Mutating a nanobody against a Streptomyces SH3 domain-containing protein

The starting design was a nanobody (VHH) that met its target mainly through its CDR3 loop, with help from CDR1. The target was an SH3 domain-containing protein from Streptomyces, possibly just one domain of it. All structures and binding changes described here were predicted by a computational model, not observed in experiments.

Target: MLSAKIRRSAAWGGVVATLTGAWVLGGAGTANAAGFHTANVQVNVRTGPSTSHRIIQVLPARSVVNIVCQTEGERVTGTYGTSAIWDKLSNNGFVSDTNVNTGSDGYIPGSPRCSGSPS

Starting nanobody: QVQLQESGGGLVQPGGSLRLSCAASGLTFSIIVMGWFRQAPGKEREFVAMITRSGSYTDYADSVKGRFTISRDNGKNTVYLQMDSLKPEDTAVYYCAAAFGEVSPRRFGRSVDSWGQGTQVTVSS

Predicted structure:
Amino acid sequence: MLSAKIRRSAAWGGVVATLTGAWVLGGAGTANAAGFHTANVQVNVRTGPSTSHRIIQVLPARSVVNIVCQTEGERVTGTYGTSAIWDKLSNNGFVSDTNVNTGSDGYIPGSPRCSGSPS
Amino acid sequence: QVQLQESGGGLVQPGGSLRLSCAASGLTFSIIVMGWFRQAPGKEREFVAMITRSGSYTDYADSVKGRFTISRDNGKNTVYLQMDSLKPEDTAVYYCAAAFGEVSPRRFGRSVDSWGQGTQVTVSS
Repeated sequence: MLSAKIRRSAAWGGVVATLTGAWVLGGAGTANAAGFHTANVQVNVRTGPSTSHRIIQVLPARSVVNIVCQTEGERVTGTYGTSAIWDKLSNNGFVSDTNVNTGSDGYIPGSPRCSGSPS
Repeated sequence: QVQLQESGGGLVQPGGSLRLSCAASGLTFSIIVMGWFRQAPGKEREFVAMITRSGSYTDYADSVKGRFTISRDNGKNTVYLQMDSLKPEDTAVYYCAAAFGEVSPRRFGRSVDSWGQGTQVTVSS
């Protein structure tokens, strides 16, 4: 199985938002404003972008998360496939992007990269 | 919680075959990877095989490649280990294992969240 691009896409036909609607509705920044659903599994929130960082929280299936930045970390396999992208949440925890439905297989367009070391 | 129950172990002659089964119950939708480990008397538990939830990736210990095949059912809550061309060194307690969340491809054993109780496989004449 290649990229999980289709599996993580919302209903935008390539440009969609979660709560505020598609780009047609002016939702250019909505990828972070309304949050993203996590996968239909429990999702680990860790202190950093690897499986060697301790789990500080376990989110229920289909939780809504707000991603403040994304970074490269350990390449892992999760619900949507394999990726080295990790999402830093507003609570400073990290989740593997393989378990978040962002509508993008790569980095989320418009989302900043995390500046500095995760901690 | 996820509970894992192995079955299909037993006594078999060298060159014979067995098929182990592992049924998962509980919060099974959280399982990303399932697999098998084994532990022979006086030895450390060792990796045997793993399969991802989608079935798209499998991996095997070198000692069993070509002889063992891991598979899963269409319902995704049961995995199987087909063991062919069995040898005395395959004698061990075989444990089913499951991991949640995300798994480093090279470190499955460190990612195991649930273990079964084990099923004995004995290969002897």

Residues are numbered sequentially along each chain, not by an antibody scheme. In the binder's CDR3, E102 formed a salt bridge with target R46, hydrogen-bonded to target N99 and lay against target V76, W86 and S96. Beside it, the G101 backbone bonded to target N99, the V103 backbone paired with that of target strand residue T77, and S104 bonded to target E74. In CDR1, I32 rested against target V41 and G78. Each step mutated the current lead, initially this design.

1. F29→Y + I32→G + V103→S was predicted to be deleterious. F29 had grazed target N40, V41 and Q42, while I32 supplied packing and V103 a backbone bond. The variant could not be placed reliably. Lost nonpolar bulk may have mattered, but the mutations' effects could not be separated.

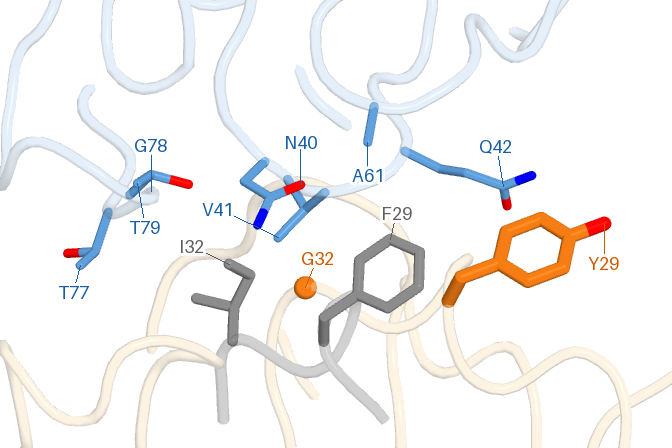
I32→G and F29→Y near target N40, V41, Q42 and G78, with old side chains gray, new ones orange and target residues blue. The close-ups each come from a single predicted structure, whose polar contacts are dashed; the text follows the consensus of the predictions, so the two can differ.

2. I32→N alone was predicted to weaken binding. A polar amide replaced the hydrocarbon lying against target V41 and G78. No dependable complex emerged, suggesting that in these surroundings asparagine could not make up for the isoleucine's packing.

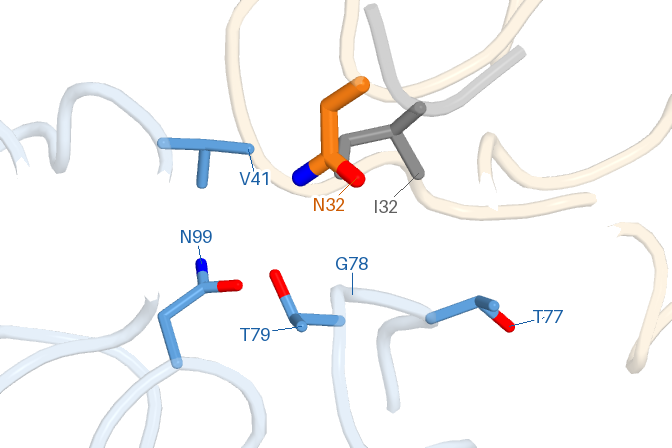
I32→N beside target V41, G78 and T79.

3. L27→Y + F100→N + E102→Q made the nanobody less likely to bind, by the model. L27 had no lasting contact, and F100 only brushed target N44. The new arrangement was uncertain, but a plausible cause was E102→Q, which removed the charge paired with target R46.

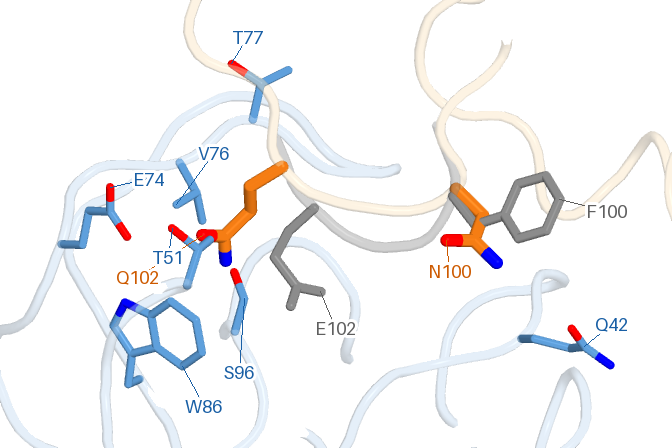
E102→Q and F100→N overlaid on the earlier pose, near target Q42, V76, W86 and S96.

4. S30→R was predicted to be beneficial. Serine had scarcely reached target loop residue Q42, whereas arginine hydrogen-bonded to it, probably because its longer side chain spanned the gap. This variant became the current lead.

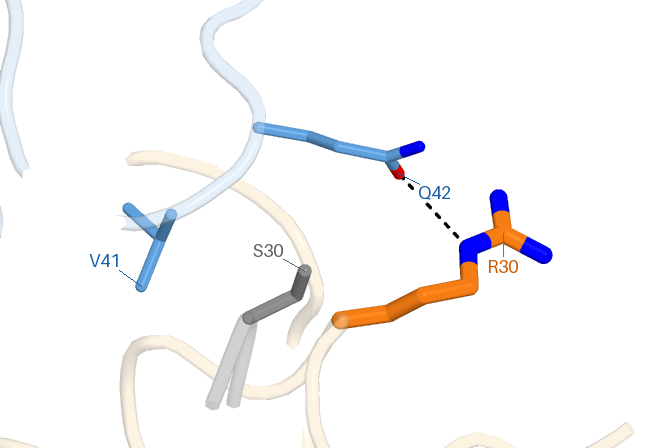
S30→R beside target V41 and Q42.

5. R30→I + T52→A + E102→P was predicted to diminish binding sharply, and the binder's position was left unclear. Isoleucine could not reproduce the arginine's bond to target Q42, and proline offered no charge for target R46 while restricting the backbone. Either loss probably outweighed the light contact of T52 with target T77 and G78.

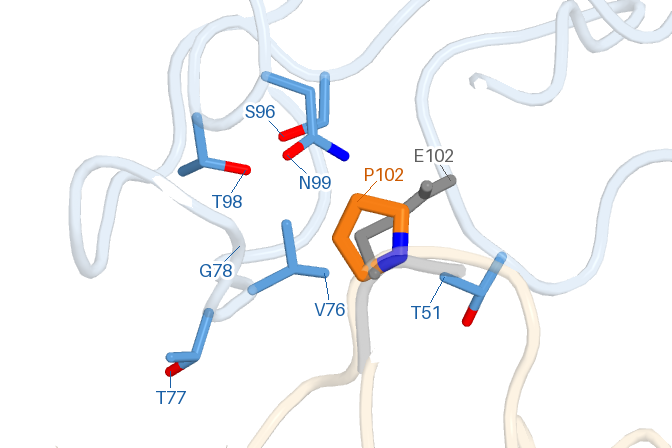
E102→P near target V76, S96 and N99.

6. I32→N, now in the lead carrying R30, was predicted to be strongly deleterious. It again removed the isoleucine lying against target V41 and G78, and no convincing fit resulted. R30 was evidently not enough to accommodate the amide.

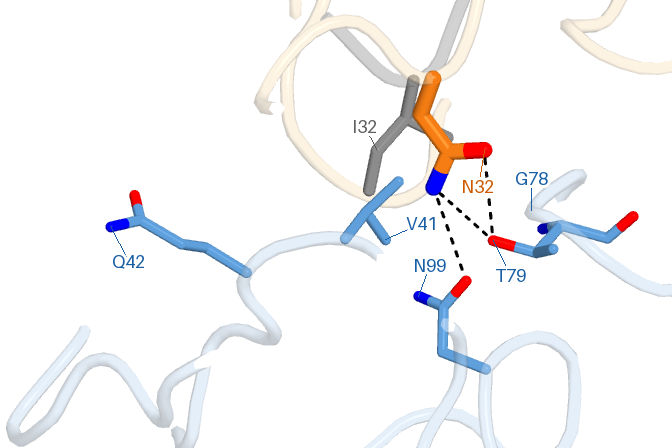
I32→N among target V41, Q42, G78 and T79.

7. With F100→Y + G101→F + E102→P, the model made binding far less likely. In the current lead, F100 and G101 only skimmed target Q42 and N44, respectively. New contacts could not be assigned, but proline could not keep the salt bridge to target R46, and a ring replacing glycine may have crowded the loop.

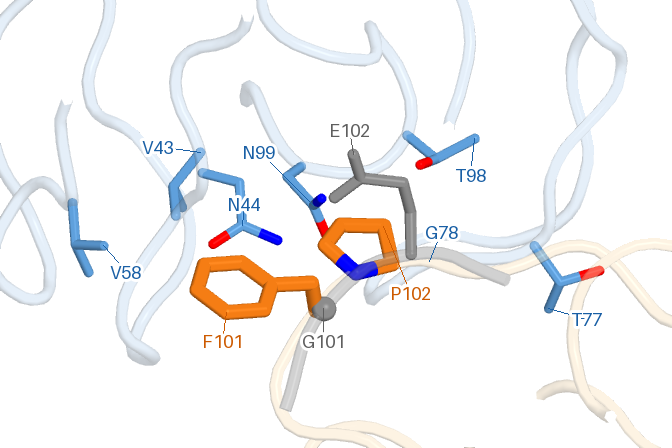
E102→P and G101→F superimposed on the earlier pose, near target N44, T77 and N99.

8. S104→R was predicted to weaken binding greatly. Serine had hydrogen-bonded to target E74. Although arginine would complement that glutamate's charge, the model found no trustworthy placement, suggesting that the site needed a small side chain more than a positive one.

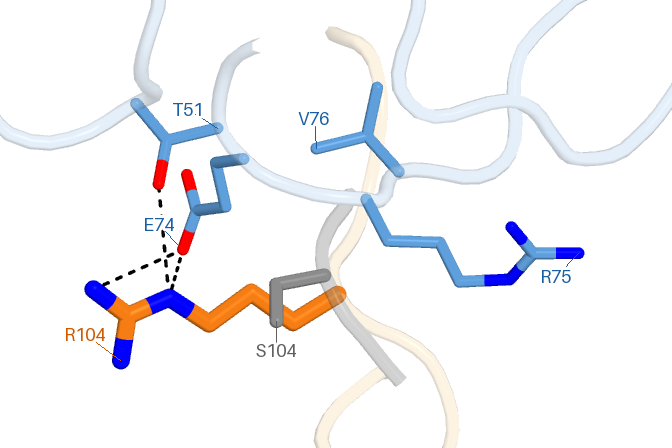
S104→R near target E74, R75 and V76.

9. G101→S + V103→S + S104→Y was predicted to be highly deleterious. The mutations affected a glancing contact with target N44, the backbone pairing with target T77 and the bond to target E74. The resulting geometry was unresolved, though serine favors an extended backbone less than valine does, and tyrosine may have been too large.

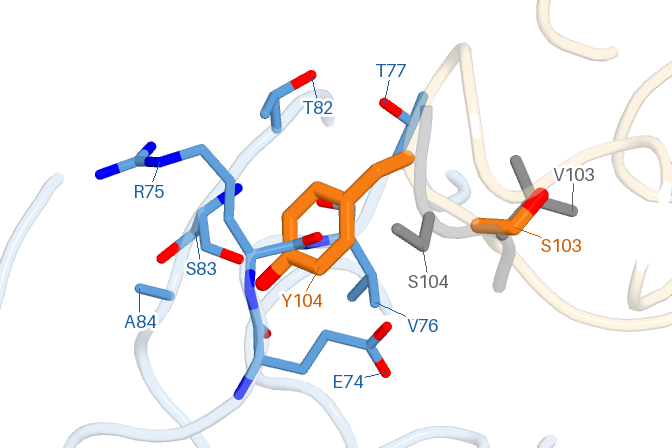
S104→Y and V103→S laid over the earlier pose, beside target E74, V76 and T77.

10. R106→E was predicted to boost binding and was carried forward. Neither residue made a persistent contact with the target, so the contacts did not explain why this charge reversal helped.

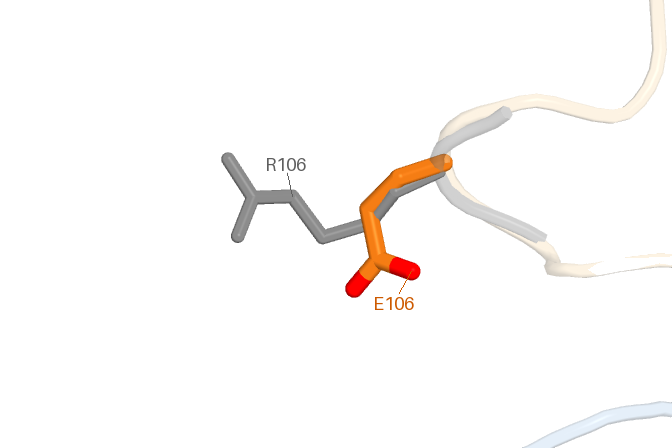
R106→E, with no target residue close enough to be drawn.

11. S111→Q was predicted to strengthen binding and joined the current lead. Serine had no stable partner, but glutamine hydrogen-bonded to target loop residue T51, presumably through its greater reach. Binder R107 also gained a bond to that threonine.

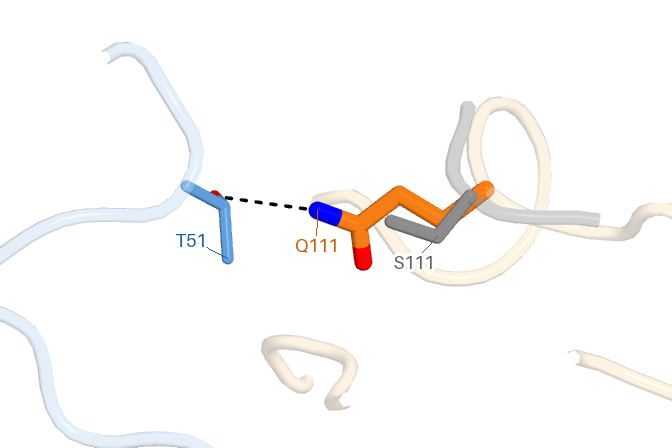
S111→Q beside target T51.

12. I32→N + R53→S + G109→K was predicted to be beneficial, and all three were kept. N32 exchanged the isoleucine's packing for a hydrogen bond to the target Q42 backbone. R53 had bonded to the target N40 backbone and leaned on target V41, whereas S53 only grazed target V41 and T79. Position 109 still lacked a regular partner. Binder F29 gained a backbone pairing with target Q42, and R30 settled against that same residue. Since I32→N alone had been unfavorable, shrinking residue 53 may have let CDR1 reseat, although no variant isolated that effect.

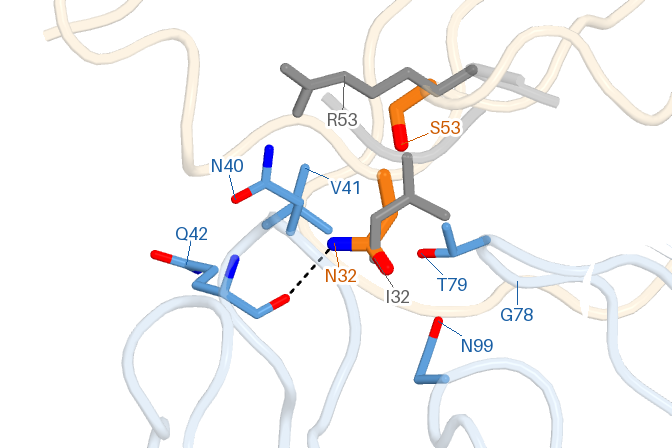
I32→N and R53→S near target N40, V41, Q42 and T79.

13. F29→L + V33→P + S54→T was predicted to diminish binding severely. L29 lost the backbone pairing with target Q42, and binder N32 lost its bond there too. P33 gave up the valine's faint contact with target T77. T54 kept the serine's bond to the target T79 backbone but not its packing. The leucine or the rigid proline may have shifted CDR1.

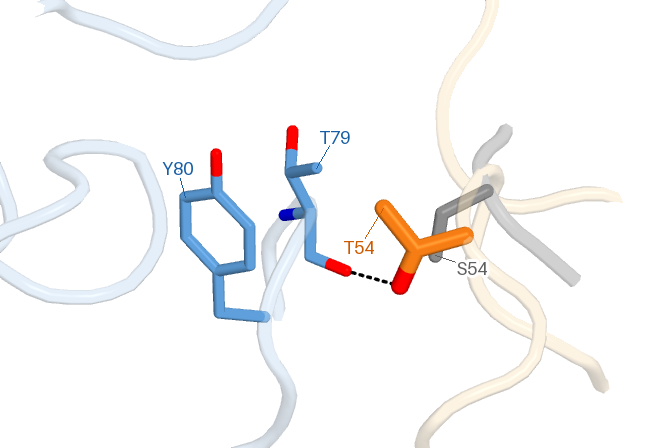
S54→T beside target T79 and Y80.

14. I31→V + T52→R + S104→R left the nanobody much less likely to bind, by the model. I31 had lightly touched target V41, T52 had rested on target T79, and S104 had bonded to target E74. No reliable structure emerged. S104→R, already damaging alone, may have sufficed, and R52 could have added crowding.

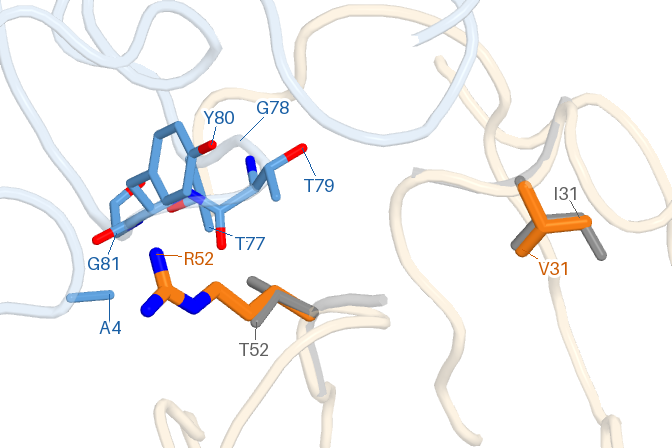
T52→R and I31→V overlaid on the earlier pose, near target G78, T79 and Y80.

15. P105→V was predicted to be about neutral and was not adopted. Proline had made only marginal contact with target R75, and valine made no consistent contact, so little seemed lost or gained.

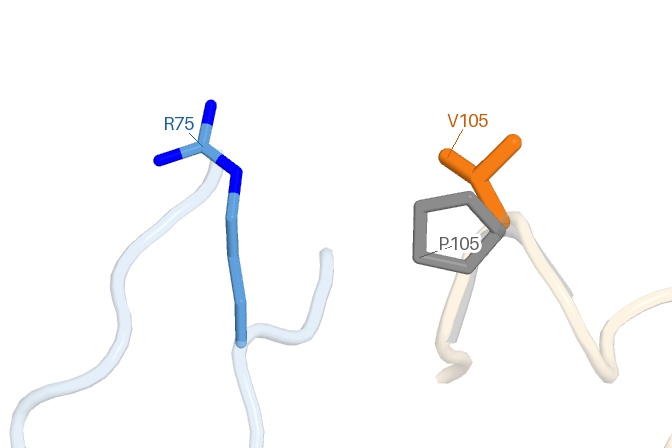
P105→V near target R75.

16. P105→V + R107→H + V112→F was predicted to boost binding and became the current lead. This time V105 paired its backbone with that of target R75 and nestled against target R75, V76 and T82. H107 hydrogen-bonded to target E74, replacing the arginine's salt bridge there and its bond to target T51. Position 112 remained without a steady contact, while binder S56 gained packing against target A4. Unlike proline, valine has a backbone NH to offer a strand, but its neutral result alone suggests that it needed one or both companions.

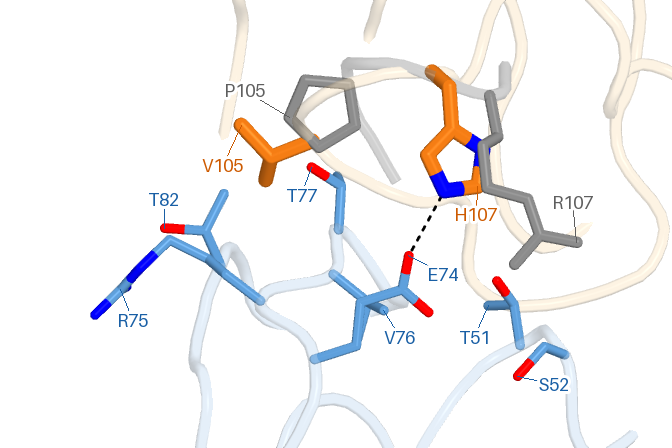
P105→V and R107→H near target T51, E74, R75, V76 and T82.

17. V103→F was predicted to be severely deleterious and was discarded. Valine had paired with target T77 through its backbone, as phenylalanine could in principle, yet the variant had no well-defined position. The larger ring probably did not fit beside the strand.

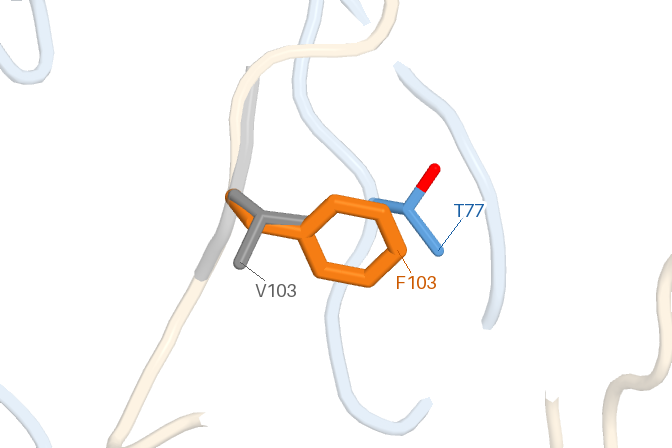
V103→F beside target T77.

The best design came from step 16 and was predicted to bind far better than the start, with a confidently modelled interface. It carried S30→R + I32→N + R53→S + P105→V + R106→E + R107→H + G109→K + S111→Q + V112→F.

Final nanobody: QVQLQESGGGLVQPGGSLRLSCAASGLTFRINVMGWFRQAPGKEREFVAMITSSGSYTDYADSVKGRFTISRDNGKNTVYLQMDSLKPEDTAVYYCAAAFGEVSVEHFKRQFDSWGQGTQVTVSS

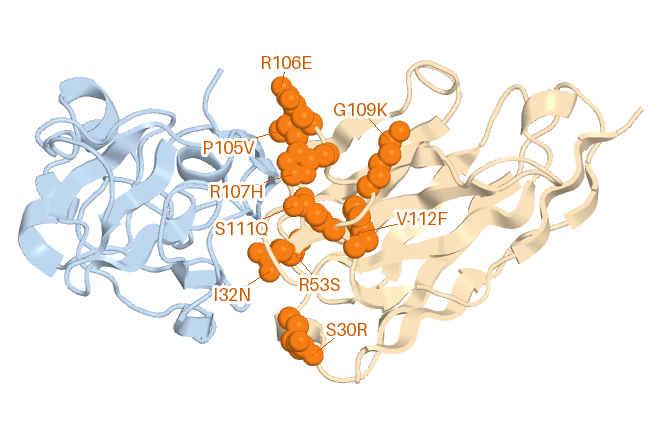
The whole final complex, with the target pale blue, the binder pale orange and side chains that differ from the start as orange spheres.

The predictions favor a CDR3 running along the target's E74–T77 stretch. It carries glutamate at 102 for target R46 and N99, compact valines at 103 and 105 with their backbones paired to the target, and a small serine at 104 for target E74. Polar H107 and Q111 extend the hydrogen bonding to target E74 and T51, respectively.

In CDR1, the predictions favor F29, a long arginine at 30 and an amide at 32, gathered around target Q42. In the modelled CDR2, the small hydroxyl-bearing T52, S54 and S56 bond to the backbone of target T79 and Y80, while aromatic Y57 covers target T77, G81 and T82.

The model argues against bulky side chains at 103 or 104 and, on the evidence of combined mutations only, against replacing E102 or putting proline at 33. N32 and V105 were favored only alongside their companion mutations and should not be expected to help alone.